The site on this target, a group 2 bacterial Ig-like domain from Bifidobacterium longum, is built mostly from loops, with short stretches of strand alongside. Hydrophobic side chains lie among charges and backbone polar groups, so a binder has to cover the former without leaving the latter short of partners.

Target sequence: MPAFYAGKRVGKPLLNGHTYNALFNGKLVWPLDRDTVVSIEITDDKGKPLPKSLAVSGTLKLGAKATYADGHVGDLLTTKDVTFTSRDTSTATVSGNTLTWRHGGTILVTATVNGFTSAAASIASA

The starting design is an 88-residue helical minibinder: SLASRRRRAIYEAVKSSFWDLIDDFDENLGNLDVKAAIRSFKRMRKILNDALKEKGGVRSVEDKRQLAVLSFNLQVVNAILEFLEALQ

Computed backbone of the complex, before any changes:
């Protein structure tokens, strides 16, 4: 039997995932579990920190490491299960996980894993 | 830094106890002691707020990761408390 308090569904046995959604009004990740992504670090494709600058003639292969709600860090993602996005494709593009300049400048890149989008990482041309 | 080390110590202590609290809350939803639940979540909220008020020392990837987890835990605790307070 589902339980209701103040018009919201409460109860573990019958609609437990939906109960958490109703409790959080759909604004928290549903279902609430340890596999919820809470942050993403953007790296190179070897899992090393991004360089602060990249030569205009160079390219950079990107990677991502997700941190989950229980604190564990997932395996490095490069070409699969992650989407990299350039915030300004007129300055630099990302094809798959490869970042390429169109011209010098500064570019912001994000990564998306399981519907969670990272904070932007900044790379300047050199 | 002292702030970073203090936050890390709280993070390690909270890392599993937060989920123990969530599991206990979820298991007892059918027979919820609302006042007891409020006390437990308020204690957790204080611990999380103490860890998060230390804004200095966020330099490494690990520091940022820990803040993200603690911030998420606090969001959940606040949402649960809002629900529980409405039941009284």
């Amino acid at each position: 039997m589902p339980a209701f308090y103040a018009g919201k569904r409460v109860g573990k046995p019958l609609l437990n995932g939906h109960t958490y959604n109703a409790l959080f009004n759909g604004k928290l990740v549903w279902p609430l579990d340890r596999d919820t992504v809470v942050s993403i670090e953007i790296t190179d494709d070897k899992g090393k920190p991004l360089p602060k600058s990249l030569a205009v003639s160079g390219t950079l292969k990107l990677g991502a490491k997700a941190t989950y709600a229980d604190g564990h860090v997932g395996d490095l993602l490069t070409t699969k299960d992650v989407t990299f996005t350039s915030r300004d494709t007129s300055t630099a593009t990302v094809s798959g996980n490869t970042l390429t300049w169109r011209h010098g400048g500064t570019i912001l890149v994000t990564a998306t894993v399981n519907g969670f989008t990272s904070a932007a990482a900044s790379i300047a041309s050199a | 830094s002292l702030a970073s080390r203090r936050r890390r110590a709280i993070y390690e202590a909270v890392k599993s106890s937060f989920w123990d609290l969530i599991d206990d809350f979820d298991e007892n939803l059918g027979n919820l002691d609302v006042k007891a639940a409020i006390r437990s979540f308020k204690r957790m909220r204080k611990i999380l707020n103490d860890a998060l008020k230390e804004k200095g020392g966020v330099r490494s990837v690990e520091d940022k990761r820990q803040l993200a987890v603690l911030s998420f835990n606090l969001q959940v605790v606040n949402a649960i408390l809002e629900f529980l307070e409405a039941l009284q």

All structures and binding outcomes here are computational predictions, not measurements. Each mutant is made from the running best and compared with it.

## Mutant 1

L29->I changes a binder loop residue that has no steady contact with the target. Predicted affinity is about the same, so L29 stays. The pose shifts and the isoleucine reaches target Y20, but that contact brings no evident gain.

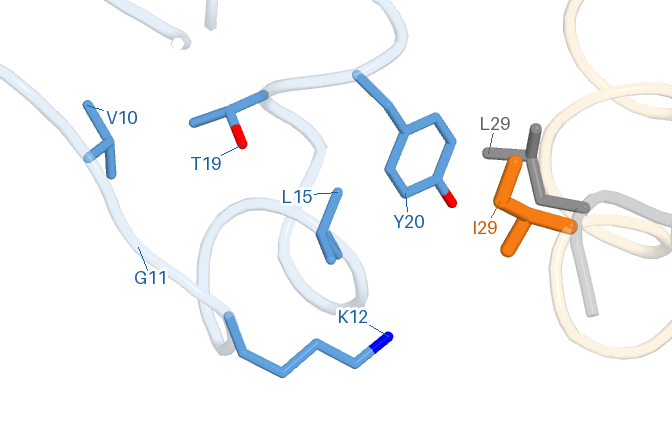
L29->I near target L15, T19 and Y20, with the old side chain gray, the new one orange and target residues blue. Each close-up shows one of several predicted models, with close polar atoms joined by dashes; the discussion ignores those that don't recur across predictions.

## Mutant 2

In helix 3, V61->S replaces a valine that rests against target E41. The mutation is predicted to be harmless but no improvement, and is not kept. Serine hydrogen-bonds to E41, while in the shifted pose binder R65 loses its hydrogen bond to target T67. The two effects may cancel.

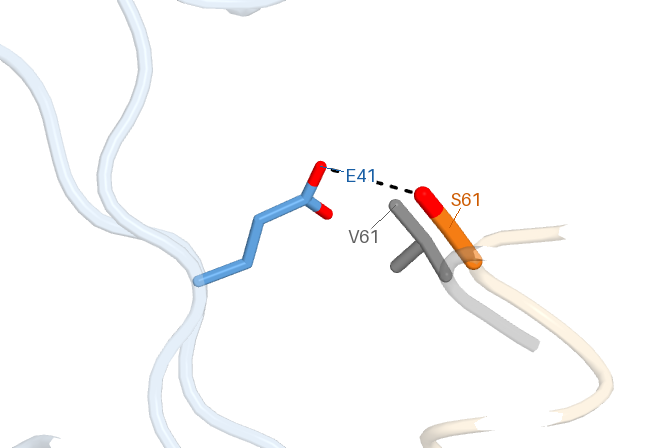
V61->S beside target E41.

## Mutant 3

D26->Y and E27->Q in helix 1 come with R65->E and V69->W in helix 3. D26 lies against target Y20, and E27 has no steady partner. R65 contacts target T67 and V73, and V69 grazes the surface around target A69. This mutant ranks far lower, with no reliable pose. Reversing a charge near target E41 or crowding in a tryptophan could be responsible, but the mutations cannot be separated.

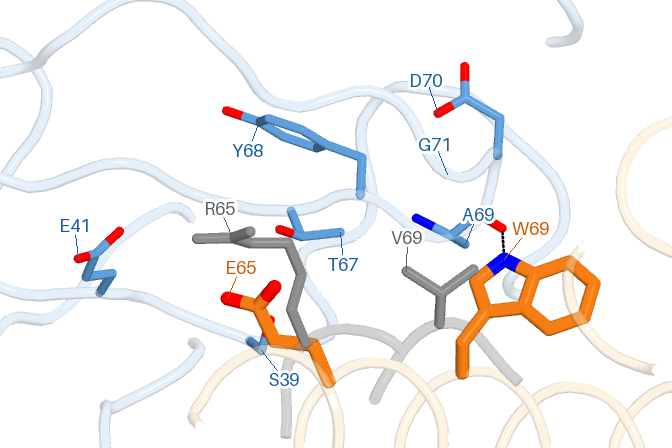
R65->E and V69->W near target E41, T67, Y68 and A69.

## Mutant 4

F72->S exchanges a helix 3 ring that sits on target L32, T36, V38 and A69 for a small polar group. The modelled interaction gets much weaker, and the binder cannot be placed with confidence. Serine presumably leaves this largely hydrophobic patch uncovered.

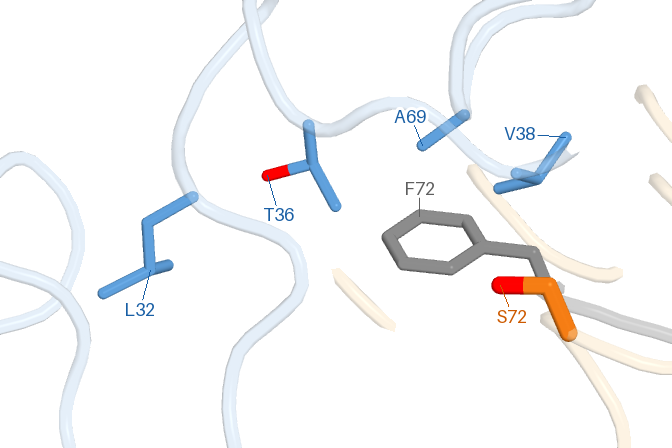
F72->S with target L32, T36, V38 and A69.

## Mutant 5

A86->S sits near the end of helix 3, where alanine makes no lasting target contact. The ranking hardly moves, and alanine stays. Although the pose shifts, serine finds no partner either, as fits a position outside the interface.

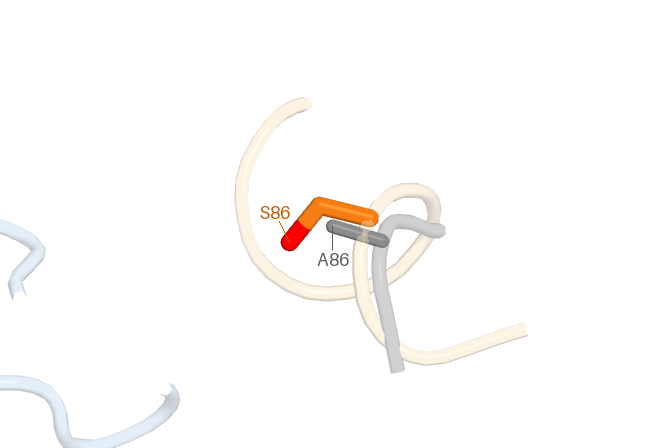
A86->S, with no target residue close enough to draw.

## Mutant 6

This mutant combines L29->Q, V69->L, A79->K and A86->Y. Binder L29 and A86 have no steady contacts, V69 only brushes the target, and A79 meets target F24. Together the mutations are expected to reduce affinity, and no dependable pose emerges. A charged lysine may suit F24 poorly, though nothing isolates it.

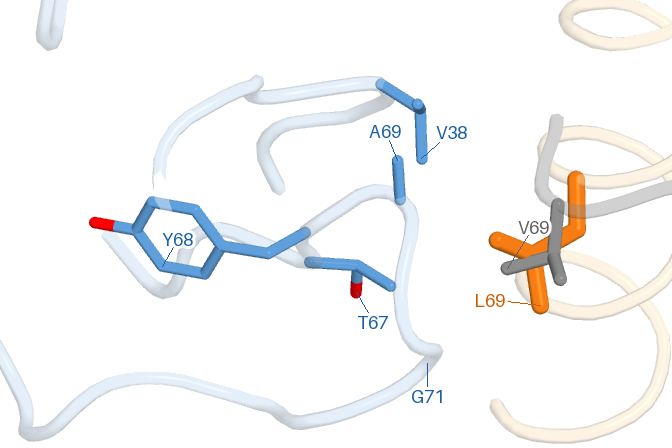
V69->L near target V38, T67, Y68 and A69.

## Mutant 7

W19->Y alters a helix 1 tryptophan that spans target L32, D33, R34, A69 and D70. Predicted affinity is lower, and the placement becomes uncertain. Tyrosine is still aromatic, but its single ring probably cannot bridge these two target loops as the broader indole does.

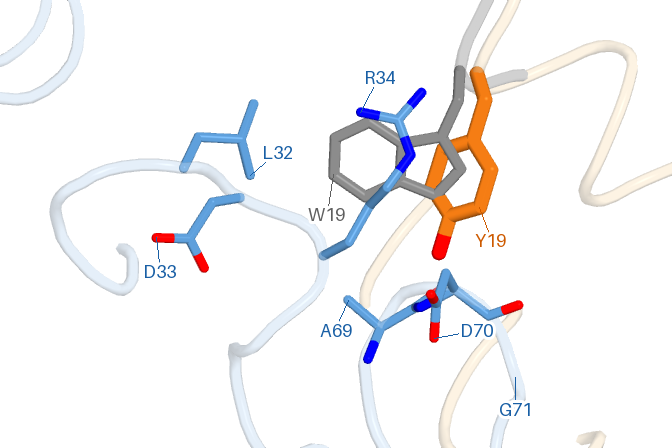
W19->Y, laid onto the earlier pose, with target L32, R34, A69 and D70.

## Mutant 8

Y11->H in helix 1 is joined by A68->M, V76->M and L87->G in helix 3. Y11 skims target G71, A68 touches target V38, V76 touches target L32, and L87 has no regular partner. The set is predicted to be very harmful and yields no trustworthy pose. Long methionines might overfill spaces suited to smaller residues, and glycine might loosen the helix.

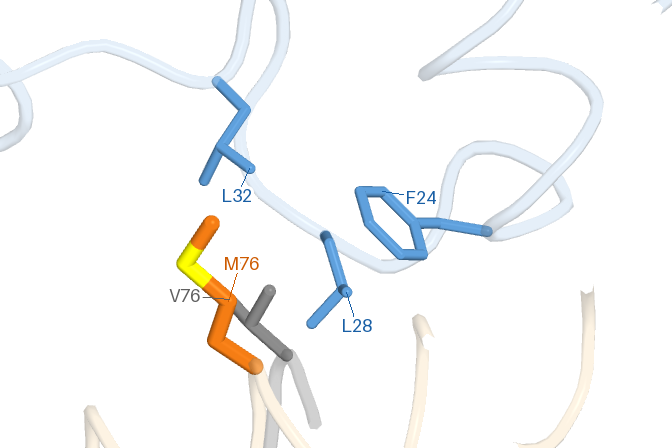
V76->M, laid onto the earlier pose, near target F24, L28 and L32.

## Mutant 9

F25->Y adds a hydroxyl to a helix 1 ring without steady target contacts. The modelled interaction is essentially unchanged, so F25 remains. Tyrosine hydrogen-bonds to the backbone of target G26, but the pose shifts and binder W19 leaves target D33. The new bond may do little more than replace one to water.

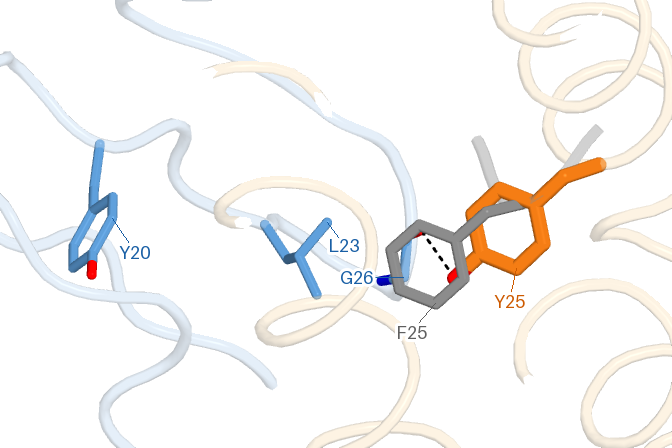
F25->Y near target Y20, L23 and G26.

## Mutant 10

R65->L replaces the arginine that hydrogen-bonds to target T67 and lies along it and target V73. Predicted affinity is much lower, with no convincing pose. The lost hydrogen bond is unlikely to be the whole reason, since mutant 2 loses it without penalty. Arginine's reach and positive charge near target E41 probably matter, which would also fit mutant 3.

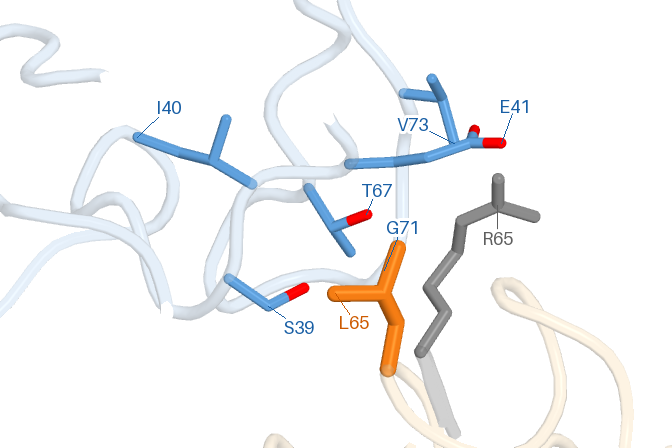
R65->L, laid onto the earlier pose, near target E41, T67 and V73.

## Mutant 11

D26->E, L29->I, L32->I and F72->Y come together. D26 touches target Y20, binder loop residues L29 and L32 have no steady contacts, and F72 covers the patch around target V38. The modelled interaction gets much stronger, and all four mutations enter the running best.

In a shifted pose, E26 meets target W30. Both isoleucines settle on target L15 and hydrogen-bond through backbone to target N16, and I29 also reaches target P13. Y72 keeps target T36, V38 and A69 but leaves L32. Binder W19 loses target D33, and R65 its bond to target T67. The newly engaged loop plausibly explains the gain, but no single mutation earns the credit, and L29->I alone made no difference.

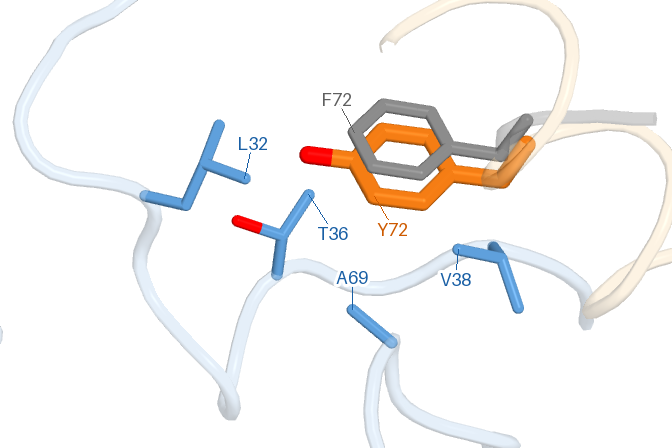
F72->Y with target L32, T36, V38 and A69.

## Mutant 12

Next are I29->F, V76->I, F83->E and L84->Y. I29 holds target P13, L15 and N16, and V76 touches target L32. F83 now covers target L15, Y20, L23 and F24, while L84 grazes L15. The combination ranks far lower. The pose moves and I76 adds target W30, but F29 and Y84 have no steady contacts, and E83 only skims target K27 and L28. Losing hydrophobic cover around L15 is a likely cause.

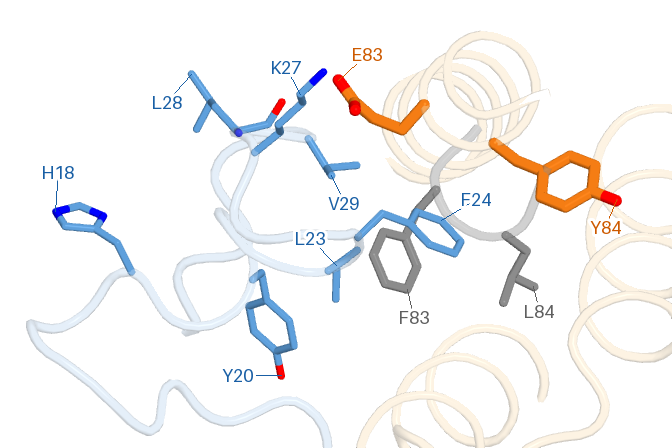
F83->E and L84->Y near target Y20, L23, F24 and K27.

## Mutant 13

N73->Y changes a helix 3 asparagine that only just reaches target A69. It is expected to enhance affinity and joins the running best. Tyrosine lies against A69 and hydrogen-bonds to its backbone. Pairing packing with a polar bond apparently outweighs the packing lost between binder R65 and target T67, and between binder A68 and target V38.

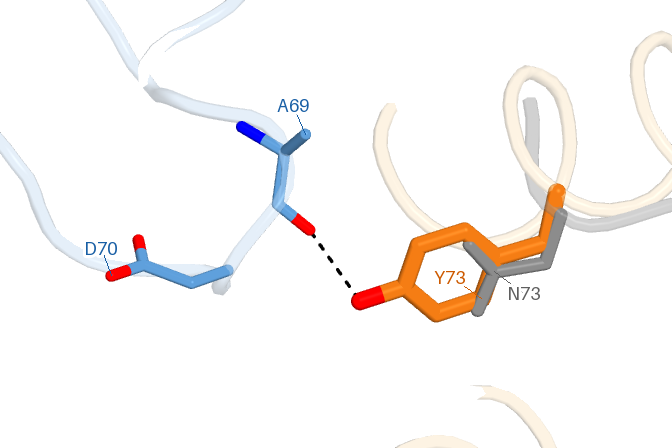
N73->Y beside target A69 and D70.

## Mutant 14

This mutant carries D23->Y, F25->E, Q75->E and I80->K. In helix 1, D23 forms a salt bridge with target R34, and F25 now rests on target L15 and Y20. In helix 3, Q75 touches target F24, and I80 brushes target Y20, A22 and V29. Predicted affinity is lower.

The pose shifts, and Y23, E25 and K80 hydrogen-bond to target R34, Y5 and the V29 backbone respectively, while E75 has no steady partner. These bonds seem not to repay the lost salt bridge and the loosening of binder I29 from target L15 and N16.

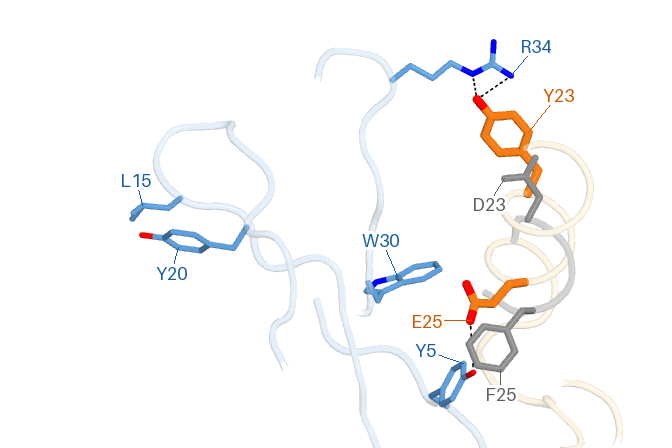
F25->E and D23->Y near target Y5, L15, Y20 and R34.

## Mutant 15

D23->W on its own replaces the aspartate paired with target R34. The modelled interaction gets weaker. Tryptophan makes no steady contact, and although some packing is gained elsewhere, binder I29 and N31 lose their backbone bonds to target N16. With mutant 14, this suggests that R34 is better met by a carboxylate than by a ring.

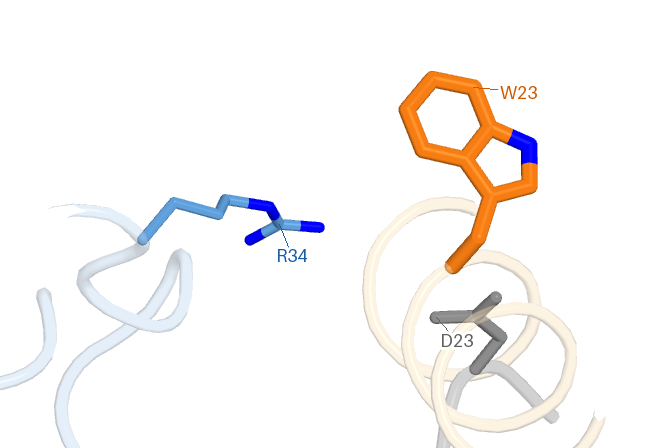
D23->W beside target R34.

## Mutant 16

Y72->E swaps the ring on target T36, V38 and A69 for a carboxylate. The mutation is predicted to be severely harmful, leaving the pose undetermined. Like serine here, glutamate lacks a broad nonpolar face, and burying its charge would probably add to the cost.

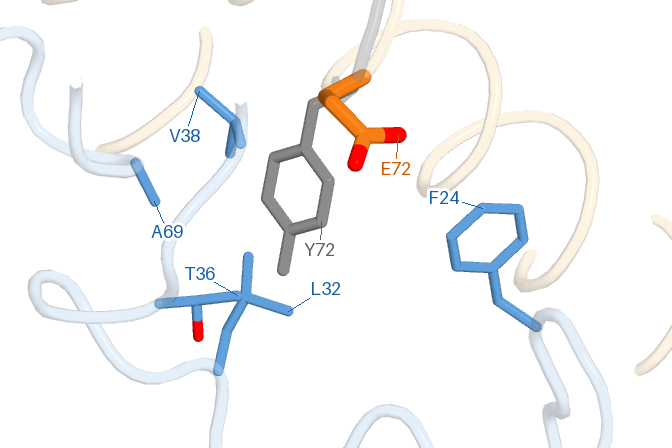
Y72->E, laid onto the earlier pose, near target T36, V38 and A69.

## Mutant 17

E26->D shortens a side chain that lies on target W30 and P31 and hydrogen-bonds to the target L32 backbone. It ranks about level, so glutamate stays. Aspartate touches and hydrogen-bonds to W30, and binder I22 and F25 gain packing there, perhaps offsetting lost contacts with target L15 and N16. Glutamate's extra length therefore seems dispensable.

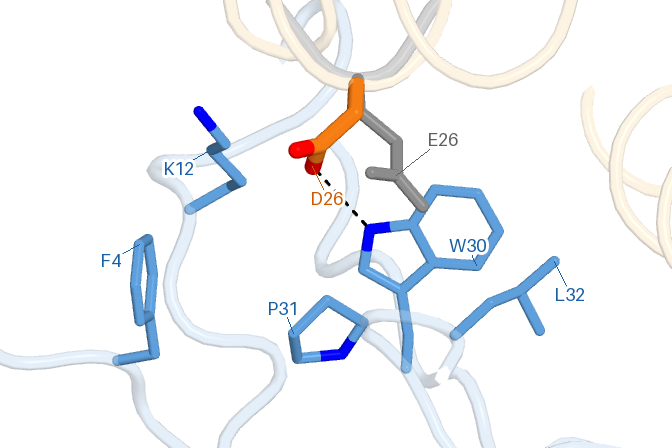
E26->D near target W30, P31 and L32.

## What this target wants

The overall best is mutant 13, which carries D26->E, L29->I, L32->I, F72->Y and N73->Y. It ranks far higher than the start and has a confidently predicted interface.

Final sequence: SLASRRRRAIYEAVKSSFWDLIDDFEENIGNIDVKAAIRSFKRMRKILNDALKEKGGVRSVEDKRQLAVLSYYLQVVNAILEFLEALQ

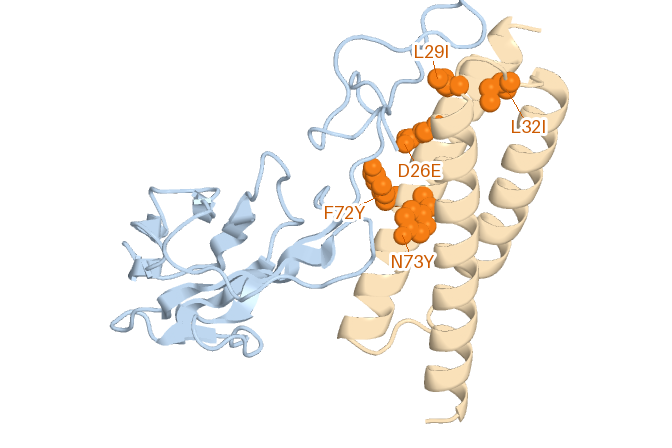
The final complex, with the target pale blue, the binder pale orange and side chains that differ from the start as orange spheres.

The predictions favor large rings on the patch around target L32, V38 and A69: tryptophan at binder position 19, phenylalanine or tyrosine at 72, and tyrosine at 73, where it also bonds to backbone. They favor aspartate at 23 for target R34 and arginine at 65, which ends up in a salt bridge with target E41 despite the nearby target K65. Either acid serves at binder position 26.

The best model also covers target L15 with binder F25, I29, I32 and F83, and bonds the binder loop's backbone to target N16. Hydrophobic residues look preferable there, though the evidence comes mainly from combined mutations.

The predictions argue against small polar or acidic residues at binder position 72, a smaller ring at 19, an aromatic at 23 and leucine at 65. Nor do they reward an extra hydrogen bond when it comes at the expense of existing contacts.